Replacing nanobody residues against a DNA polymerase III delta subunit protein

The target, a DNA polymerase III delta subunit C-terminal domain-containing protein from Vibrio ishigakensis: MLDELSSWLDKQGEGNMPELYKVLSAGAPLQLLEFGKKNDAFEQSLAAIEQFLQADFAHPNDFTSVVLKGDTISLLSAISISLLELQKSYFAPTQSVESHQTLRSLKSKLDYQQAFDMTQRLNQLVEQLTTHTGLNQELLISQWLIESKC

The starting nanobody: QVQLVESGGGLVQTGDSLRLSCAASGRTISDYNMGWFRQAPGKERELVAAINGRSGSTYYADFAKGRFTISRDNAKNMLYLRMSSLKPEDTAVYYCAASLLLSDIIKESYYLYWGQGTQVTVSS

Backbone model:
């Protein structure tokens, strides 16, 4: 799968695509090319998590603002996949994490149990947002991030 | 929530100076990268100047170097753009914007919060 995707990307002139984006887009090469070109909201969402975990001055509402301005479900789902890659990286070398500066930084701020708990709670949040209407998305998304410091 | 409100725009003549102000509320501007952008009619929005909220390091577009100065007053939570030697090509709507400190300060797509803009018109 990833080897075939990498070969295809080389033929398209996109052989330098970050490994994380290959994982995020597995099995959908045309979507991968578009994602690789228009990924600012995703990278900003990871940066907002990193900043919140690093600094006393960081505000969880900045993360929420990024996610709500973009495609909320797609961004939260991509973050969940990224956190799964982070979990793998505690047990074996994981190129998607090692080649991504923000994920390396997150790995230094979180232990395995924290990454696991964040992933589980995020998956529950995504399910809630996709199966219910009328939820206070701003509050729920901010609460998810706030709880990651516990 | 972060709110940014620009002021100080108007009609001026070639060679004049003008100071734009941006009042921020809801957040302390030293927690962000702050930037001024402009958009002339029929053109894409472009960075004019930016300042890192922690370090105070500044960036200027080539057209602004030597003529424009970005500055801030943390006590008043205000961002400024002093523009001198104004030219007709400086005519544009000027926007105040904020991005995360860990973000690339010159990349427009990373700016989260935007003001409504203030018009600057420079007549010949």
């Amino acid at each position: 799968m990833l080897d075939e995707l990498s070969s295809w990307l080389d033929k398209q002139g996109e052989g330098n695509m970050p490994e994380l984006y290959k994982v995020l887009s597995a099995g959908a090469p045309l979507q991968l090319l578009e994602f690789g070109k228009k990924n600012d909201a995703f990278e900003q969402s990871l940066a907002a998590i990193e900043q919140f975990l690093q600094a006393d001055f960081a505000h969880p509402n900045d993360f929420t603002s990024v996610v709500l301005k973009g495609d909320t479900i797609s961004l939260l789902s991509a973050i969940s996949i990224s956190l799964l890659e982070l979990q793998k990286s505690y047990f074996a070398p994981t190129q998607s994490v090692e080649s991504h500066q923000t994920l390396r930084s997150l790995k230094s701020k979180l232990d395995y149990q924290q990454a696991f708990d964040m992933t589980q709670r995020l998956n529950q949040l995504v399910e809630q947002l996709t199966t219910h209407t009328g939820l206070n998305q701003e509050l729920l998304i901010s609460q998810w991030l706030i709880e990651s410091k516990c | 929530q972060v709110q940014l409100v620009e002021s100080g725009g108007g009609l001026v003549q070639t060679g004049d100076s003008l100071r734009l102000s941006c009042a921020a509320s809801g957040r302390t501007i030293s927690d962000y990268n702050m930037g001024w952008f402009r958009q002339a009619p029929g053109k894409e929005r472009e960075l004019v100047a930016a300042i890192n909220g922690r370090s105070g390091s500044t960036y200027y577009a080539d057209f602004a170097k030597g003529r424009f100065t970005i500055s801030r007053d943390n006590a008043k939570n205000m961002l400024y753009l002093r523009m001198s030697s104004l030219k007709p090509e400086d005519t544009a709507v000027y926007y105040c914007a904020a991005s995360l400190l860990l973000s690339d300060i010159i990349k427009e797509s990373y700016y989260l919060y935007w003001g409504q803009g203030t018009q600057v018109t420079v007549s010949s």

The site is largely helical. The nanobody's CDR3 loop lies across target Asp40, Gln44, Ala48, Glu50 and Gln51 and reaches Phe57, Asp62 and Val66. CDR1 and CDR2 add contacts around target Phe57 and His59, while binder Tyr32 and Tyr113 both hydrogen-bond to target Asp62. Numbering is sequential along each chain. All structures and binding effects here are computed, not measured.

Trial 1 makes the CDR3 replacements L102K and Y111K. Leu102 rests against target Glu50 and Gln51, with a backbone hydrogen bond to the latter, while Tyr111 grazes Gln44. Predicted binding is far weaker, and no reliable pose emerges. Lysine may be a poor substitute for leucine's nonpolar packing, even beside a glutamate.

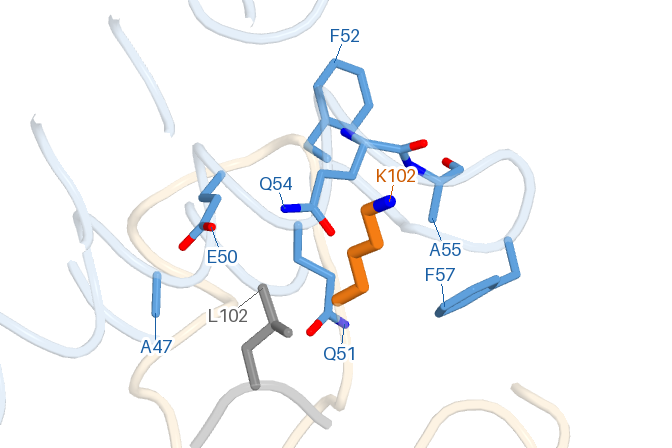
L102K is overlaid on the earlier pose, with the old side chain gray, the new one orange and target residues including Glu50 and Gln51 blue. The close-ups each come from a single predicted structure, whose polar contacts are dashed; the text goes by what most predictions agree on, which may be fewer bonds.

Trial 2 pairs D31T with Y113F. Asp31 in CDR1 touches target Phe57, and Tyr113 both lies against and hydrogen-bonds to Asp62. The variant is a much poorer predicted binder, with an uncertain pose. Phenylalanine lacks the hydroxyl for that bond, a plausible cause, though D31T may contribute.

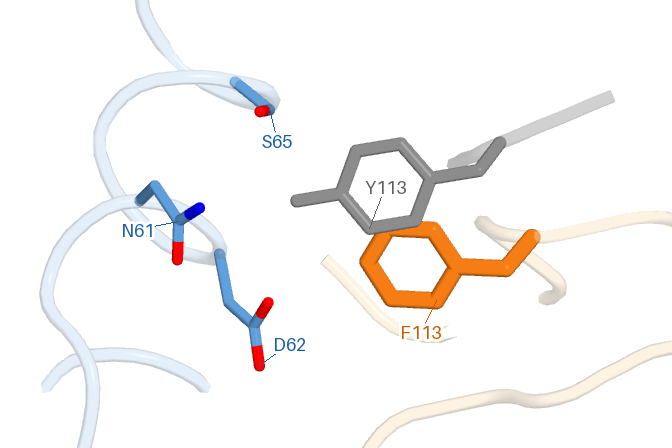
Y113F is shown with target Asn61, Asp62 and Ser65.

Trial 3 puts D31R and Y113L at the same positions, facing target Phe57 and Asp62. The pair is expected to hurt greatly, and its contacts cannot be assigned. Leucine offers neither ring nor hydroxyl, while arginine reverses the charge at position 31, and either could matter.

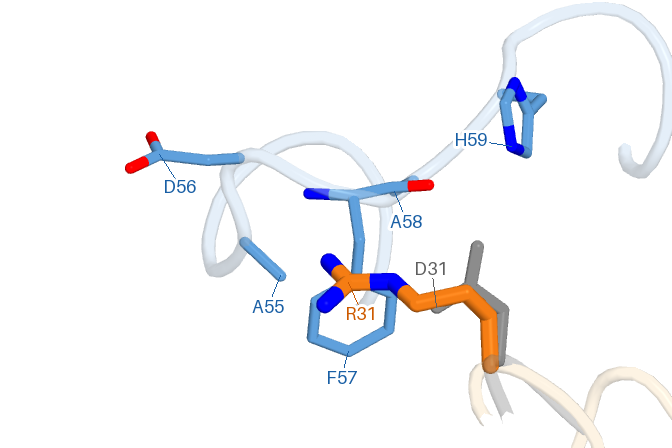
D31R is overlaid on the earlier pose near target Asp56, Phe57 and His59.

Trial 4 combines D31R and L102M, changing the residues against target Phe57 and against Glu50 and Gln51. It is far inferior by the score and has no dependable pose. Tyr113 is intact here, so keeping that tyrosine is evidently not enough.

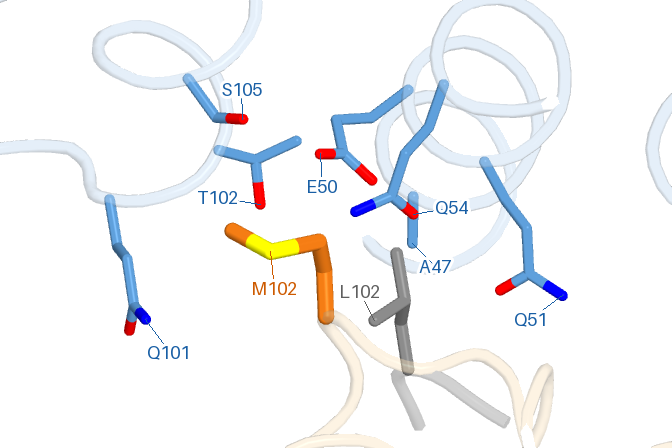
L102M is shown with target residues including Ala47, Glu50 and Gln51.

Trial 5 introduces L112F and Y113R, at CDR3 neighbors that touch target Val66 and Asp62 respectively. Predicted binding is much weaker, and the placement is unclear. Arginine could in principle pair with aspartate, but its shape may not fit, or phenylalanine may crowd the adjacent surface.

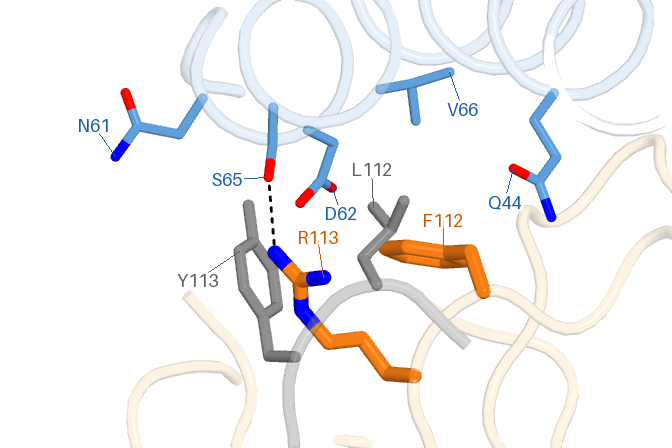
L112F and Y113R appear with target residues including Asp62 and Val66.

Trial 6 makes S99G and Y110F in CDR3. Ser99 has no steady target contact, while Tyr110 lies against target Asp40 and Gln44 and bonds to Gln44 through its backbone. The variant is a better predicted binder and replaces the starting design as the current lead.

Phe110 now rests on target Ala47, and binder Lys107 and Ser109 lose their salt bridge and hydrogen bond to Asp40. Binder Leu100 gains contact with target Gln51, and Leu102 trades Glu50 for Gln54 and Phe57. A nonpolar ring suits alanine's methyl group, and glycine may let the loop resettle, but neither replacement is tested alone.

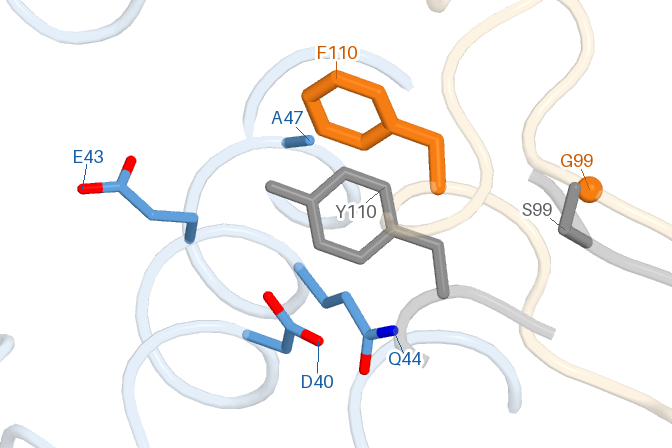
Y110F and S99G appear with target Asp40, Glu43, Gln44 and Ala47.

Trial 7 adds R54K and S103D. Arg54 in CDR2 leans on target Phe57, and Ser103 in CDR3 brushes Ala47 and Gln51. Predicted binding is stronger, and this variant becomes the current lead.

Neither new residue holds a steady target contact. Binder Leu101 gains packing against target Gln51 and a backbone hydrogen bond to Gln54. Leu102 gains target Ala47 but loses its Gln54 contact and its backbone bond to Gln51, and binder Asp31 leaves Phe57. The benefit may come indirectly from a shift in CDR3, though the contacts do not show which replacement is responsible.

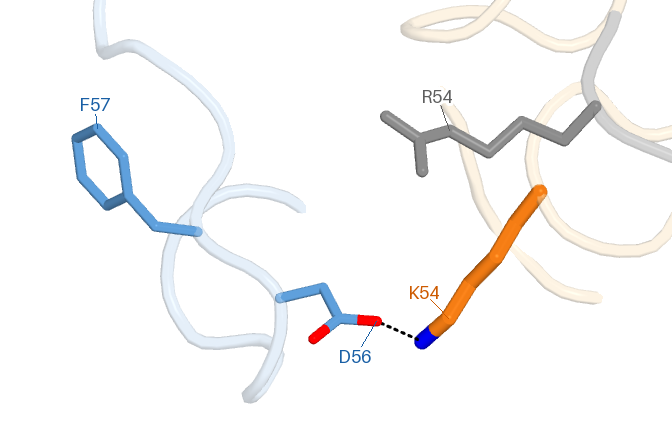
R54K is shown with target Asp56 and Phe57.

Trial 8 applies D31G and L100V to the current lead. Asp31 now only skims target Gln51 and His59, whereas Leu100 sits among Ala47, Ala48, Gln51 and Asp62. The result is far inferior by the score, with no trustworthy pose. Valine may be too short to span that patch, and glycine may loosen CDR1.

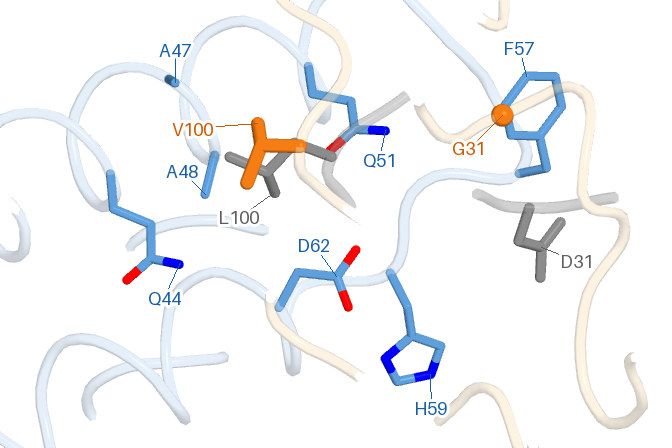
L100V and D31G appear with target residues including Ala47, Ala48, Gln51 and His59.

Trial 9 tests K54R and L112Q. Lys54 has no lasting target contact, and Leu112 lies against target Gln44, Asp62 and Val66. The pair is expected to hurt substantially, and the pose is unresolved. Since Arg54 is compatible with earlier leads, the likelier cause is a polar amide replacing leucine beside the target's valine.

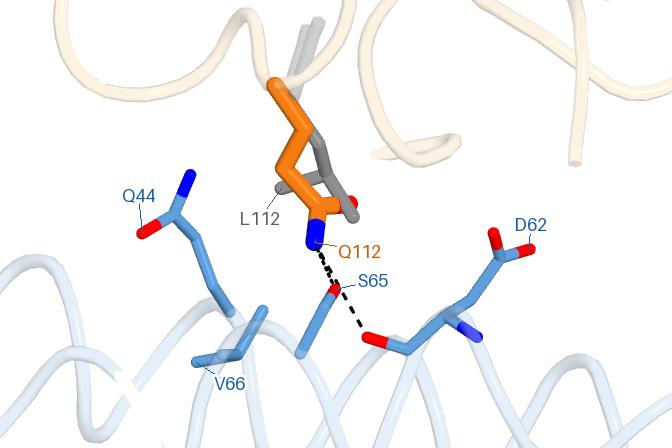
L112Q is shown with target Gln44, Asp62, Ser65 and Val66.

Trial 10 combines K54Y, at a position without steady contact, and Y113F, at a hydrogen-bond partner of target Asp62. Predicted binding is far weaker, with no reliable placement. Y113F has now fared badly with different companions, which strengthens the inference that the hydroxyl matters.

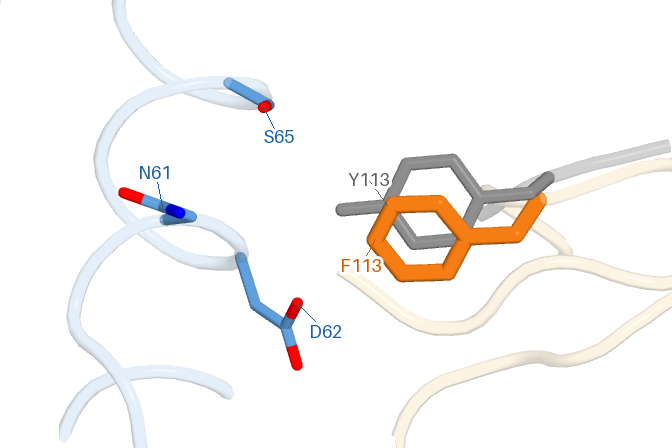
Y113F appears beside target Asn61, Asp62 and Ser65.

Trial 11 makes L112V and Y113H, where the old side chains together cover target Gln44, Asp62 and Val66. This is a much poorer predicted binder whose contacts are uncertain. Valine stays nonpolar and histidine can donate a hydrogen bond, but both are shorter than the originals and may lack the reach.

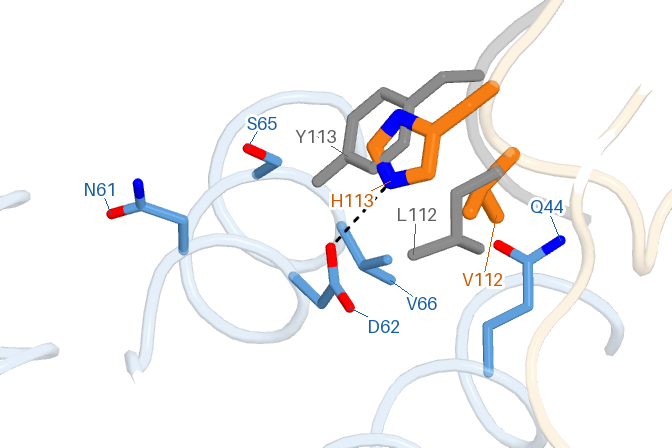
L112V and Y113H appear with target residues including Gln44, Asp62 and Val66.

Trial 12 pairs F110P with L112Q. Phe110 covers target Ala47, and Leu112 meets Gln44, Asp62 and Val66. By the score the variant is far inferior, and no clear pose results. Both replacements remove nonpolar surface, and proline may also distort the loop.

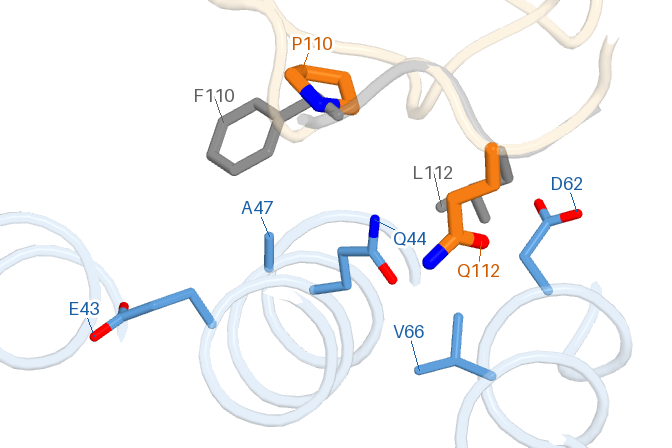
L112Q and F110P are overlaid on the earlier pose near target Gln44, Ala47 and Val66.

Trial 13 introduces D31T and F110I. Asp31 lightly touches target Gln51 and His59, and Phe110 rests on Ala47. Predicted binding is much weaker, and the pose is in doubt. Branched isoleucine may not reproduce a flat ring's fit, or Asp31 may matter more than its contacts suggest.

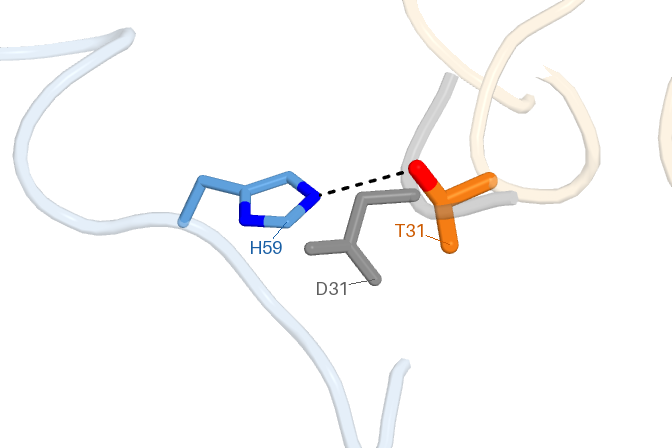
D31T is shown with target His59.

Trial 14 tests D31S and L112I. Asp31 sits at the rim near target His59, and Leu112 against Gln44, Asp62 and Val66. The pair is expected to hurt greatly and gives no dependable pose. Isoleucine is as large as leucine but branches nearer the backbone, so shape may matter, although losing Asp31 is again a possible cause.

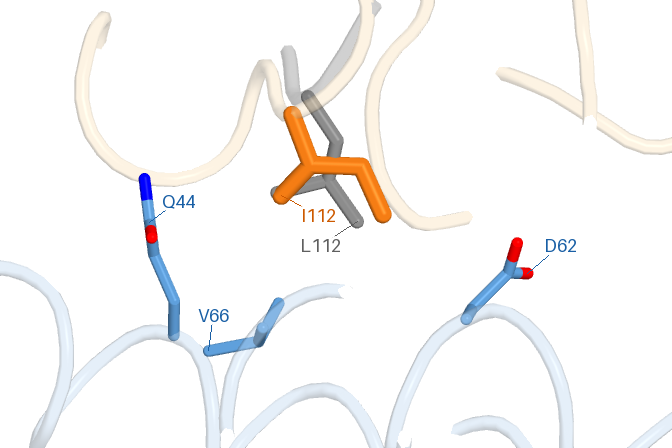
L112I is shown with target Gln44, Asp62 and Val66.

Trial 15 makes R27L and L102F. Arg27 in CDR1 lies against target His59, and Leu102 against Ala47, Glu50 and Gln51. The variant is a far poorer predicted binder that cannot be placed reliably. The ring may be too bulky at position 102, or the His59 contact may need arginine's length.

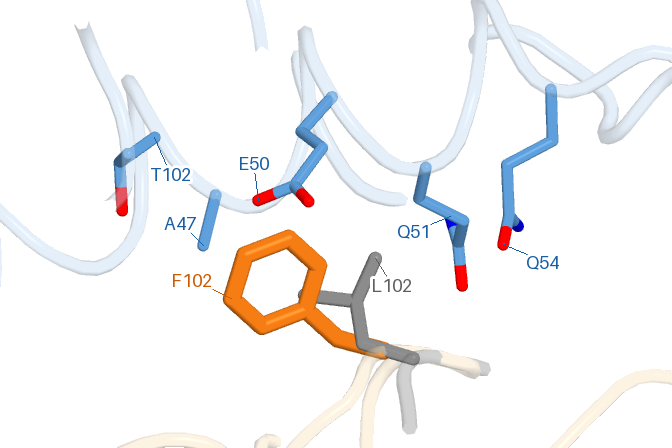
L102F is overlaid on the earlier pose near target Ala47, Glu50 and Gln51.

Trial 16 combines L102N and L112I. Leu102 touches target Ala47, Glu50 and Gln51, and Leu112 touches Gln44, Asp62 and Val66. Predicted binding is far weaker. Ile112 keeps the same partners, but Asn102 only grazes target Ala47, and binder Leu101 loses its backbone bond to Gln54. This suggests that lost packing at position 102 is the larger problem.

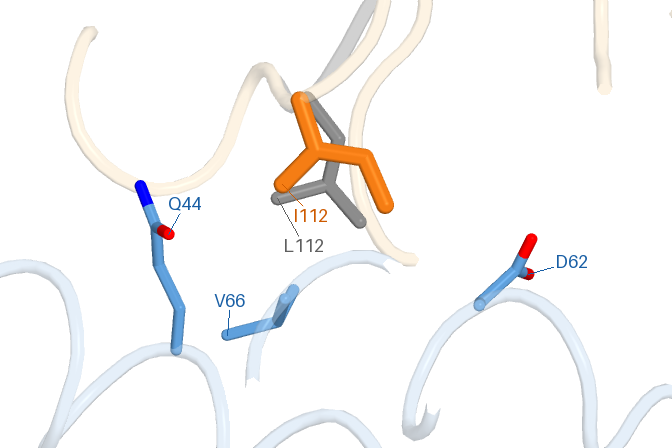
L112I appears beside target Gln44, Asp62 and Val66.

The best design overall comes from trial 7 and carries R54K, S99G, S103D and Y110F. It is a far better predicted binder than the start, with a confidently modelled interface.

Its sequence: QVQLVESGGGLVQTGDSLRLSCAASGRTISDYNMGWFRQAPGKERELVAAINGKSGSTYYADFAKGRFTISRDNAKNMLYLRMSSLKPEDTAVYYCAAGLLLDDIIKESFYLYWGQGTQVTVSS

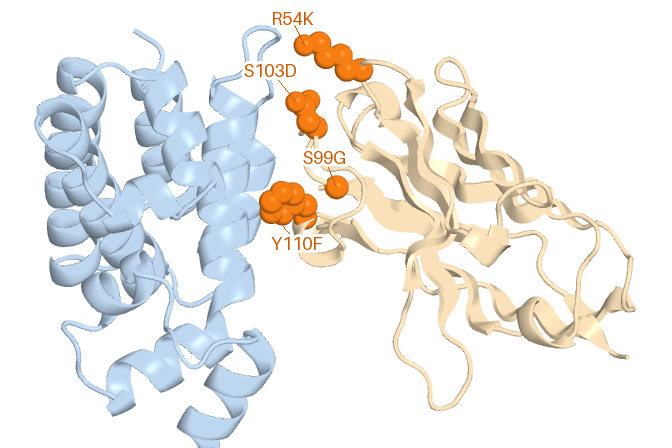
The whole final complex shows the target in pale blue and the binder in pale orange, with side chains that differ from the start as orange spheres.

Against this target, the predictions favor a CDR3 that lays nonpolar side chains along the helices. Binder Leu100 and Leu102 cover the patch around target Ala47 and Gln51, Phe110 adds a ring against Ala47, and Leu112 spans Gln44, Asp62 and Val66. They also favor tyrosines at binder positions 32 and 113 to hydrogen-bond with target Asp62. Backbone bonds run from binder Leu101 to target Gln51 and Gln54 and from binder Ser109 to target Gln44, while binder Arg27 rests on His59. Lys54, Gly99 and Asp103 belong to the favored nanobody without steadily touching the target, and the starting salt bridge to target Asp40 appears dispensable.

The predictions disfavor replacing Tyr113, changing the size, branching or polarity of Leu100, Leu102 or Leu112, and removing the ring at position 110. Every variant lacking Asp31 also fares poorly, though each alters a CDR3 contact too. Because all replacements come in pairs, these preferences are inferences, best supported where different pairings agree, as at positions 102, 112 and 113.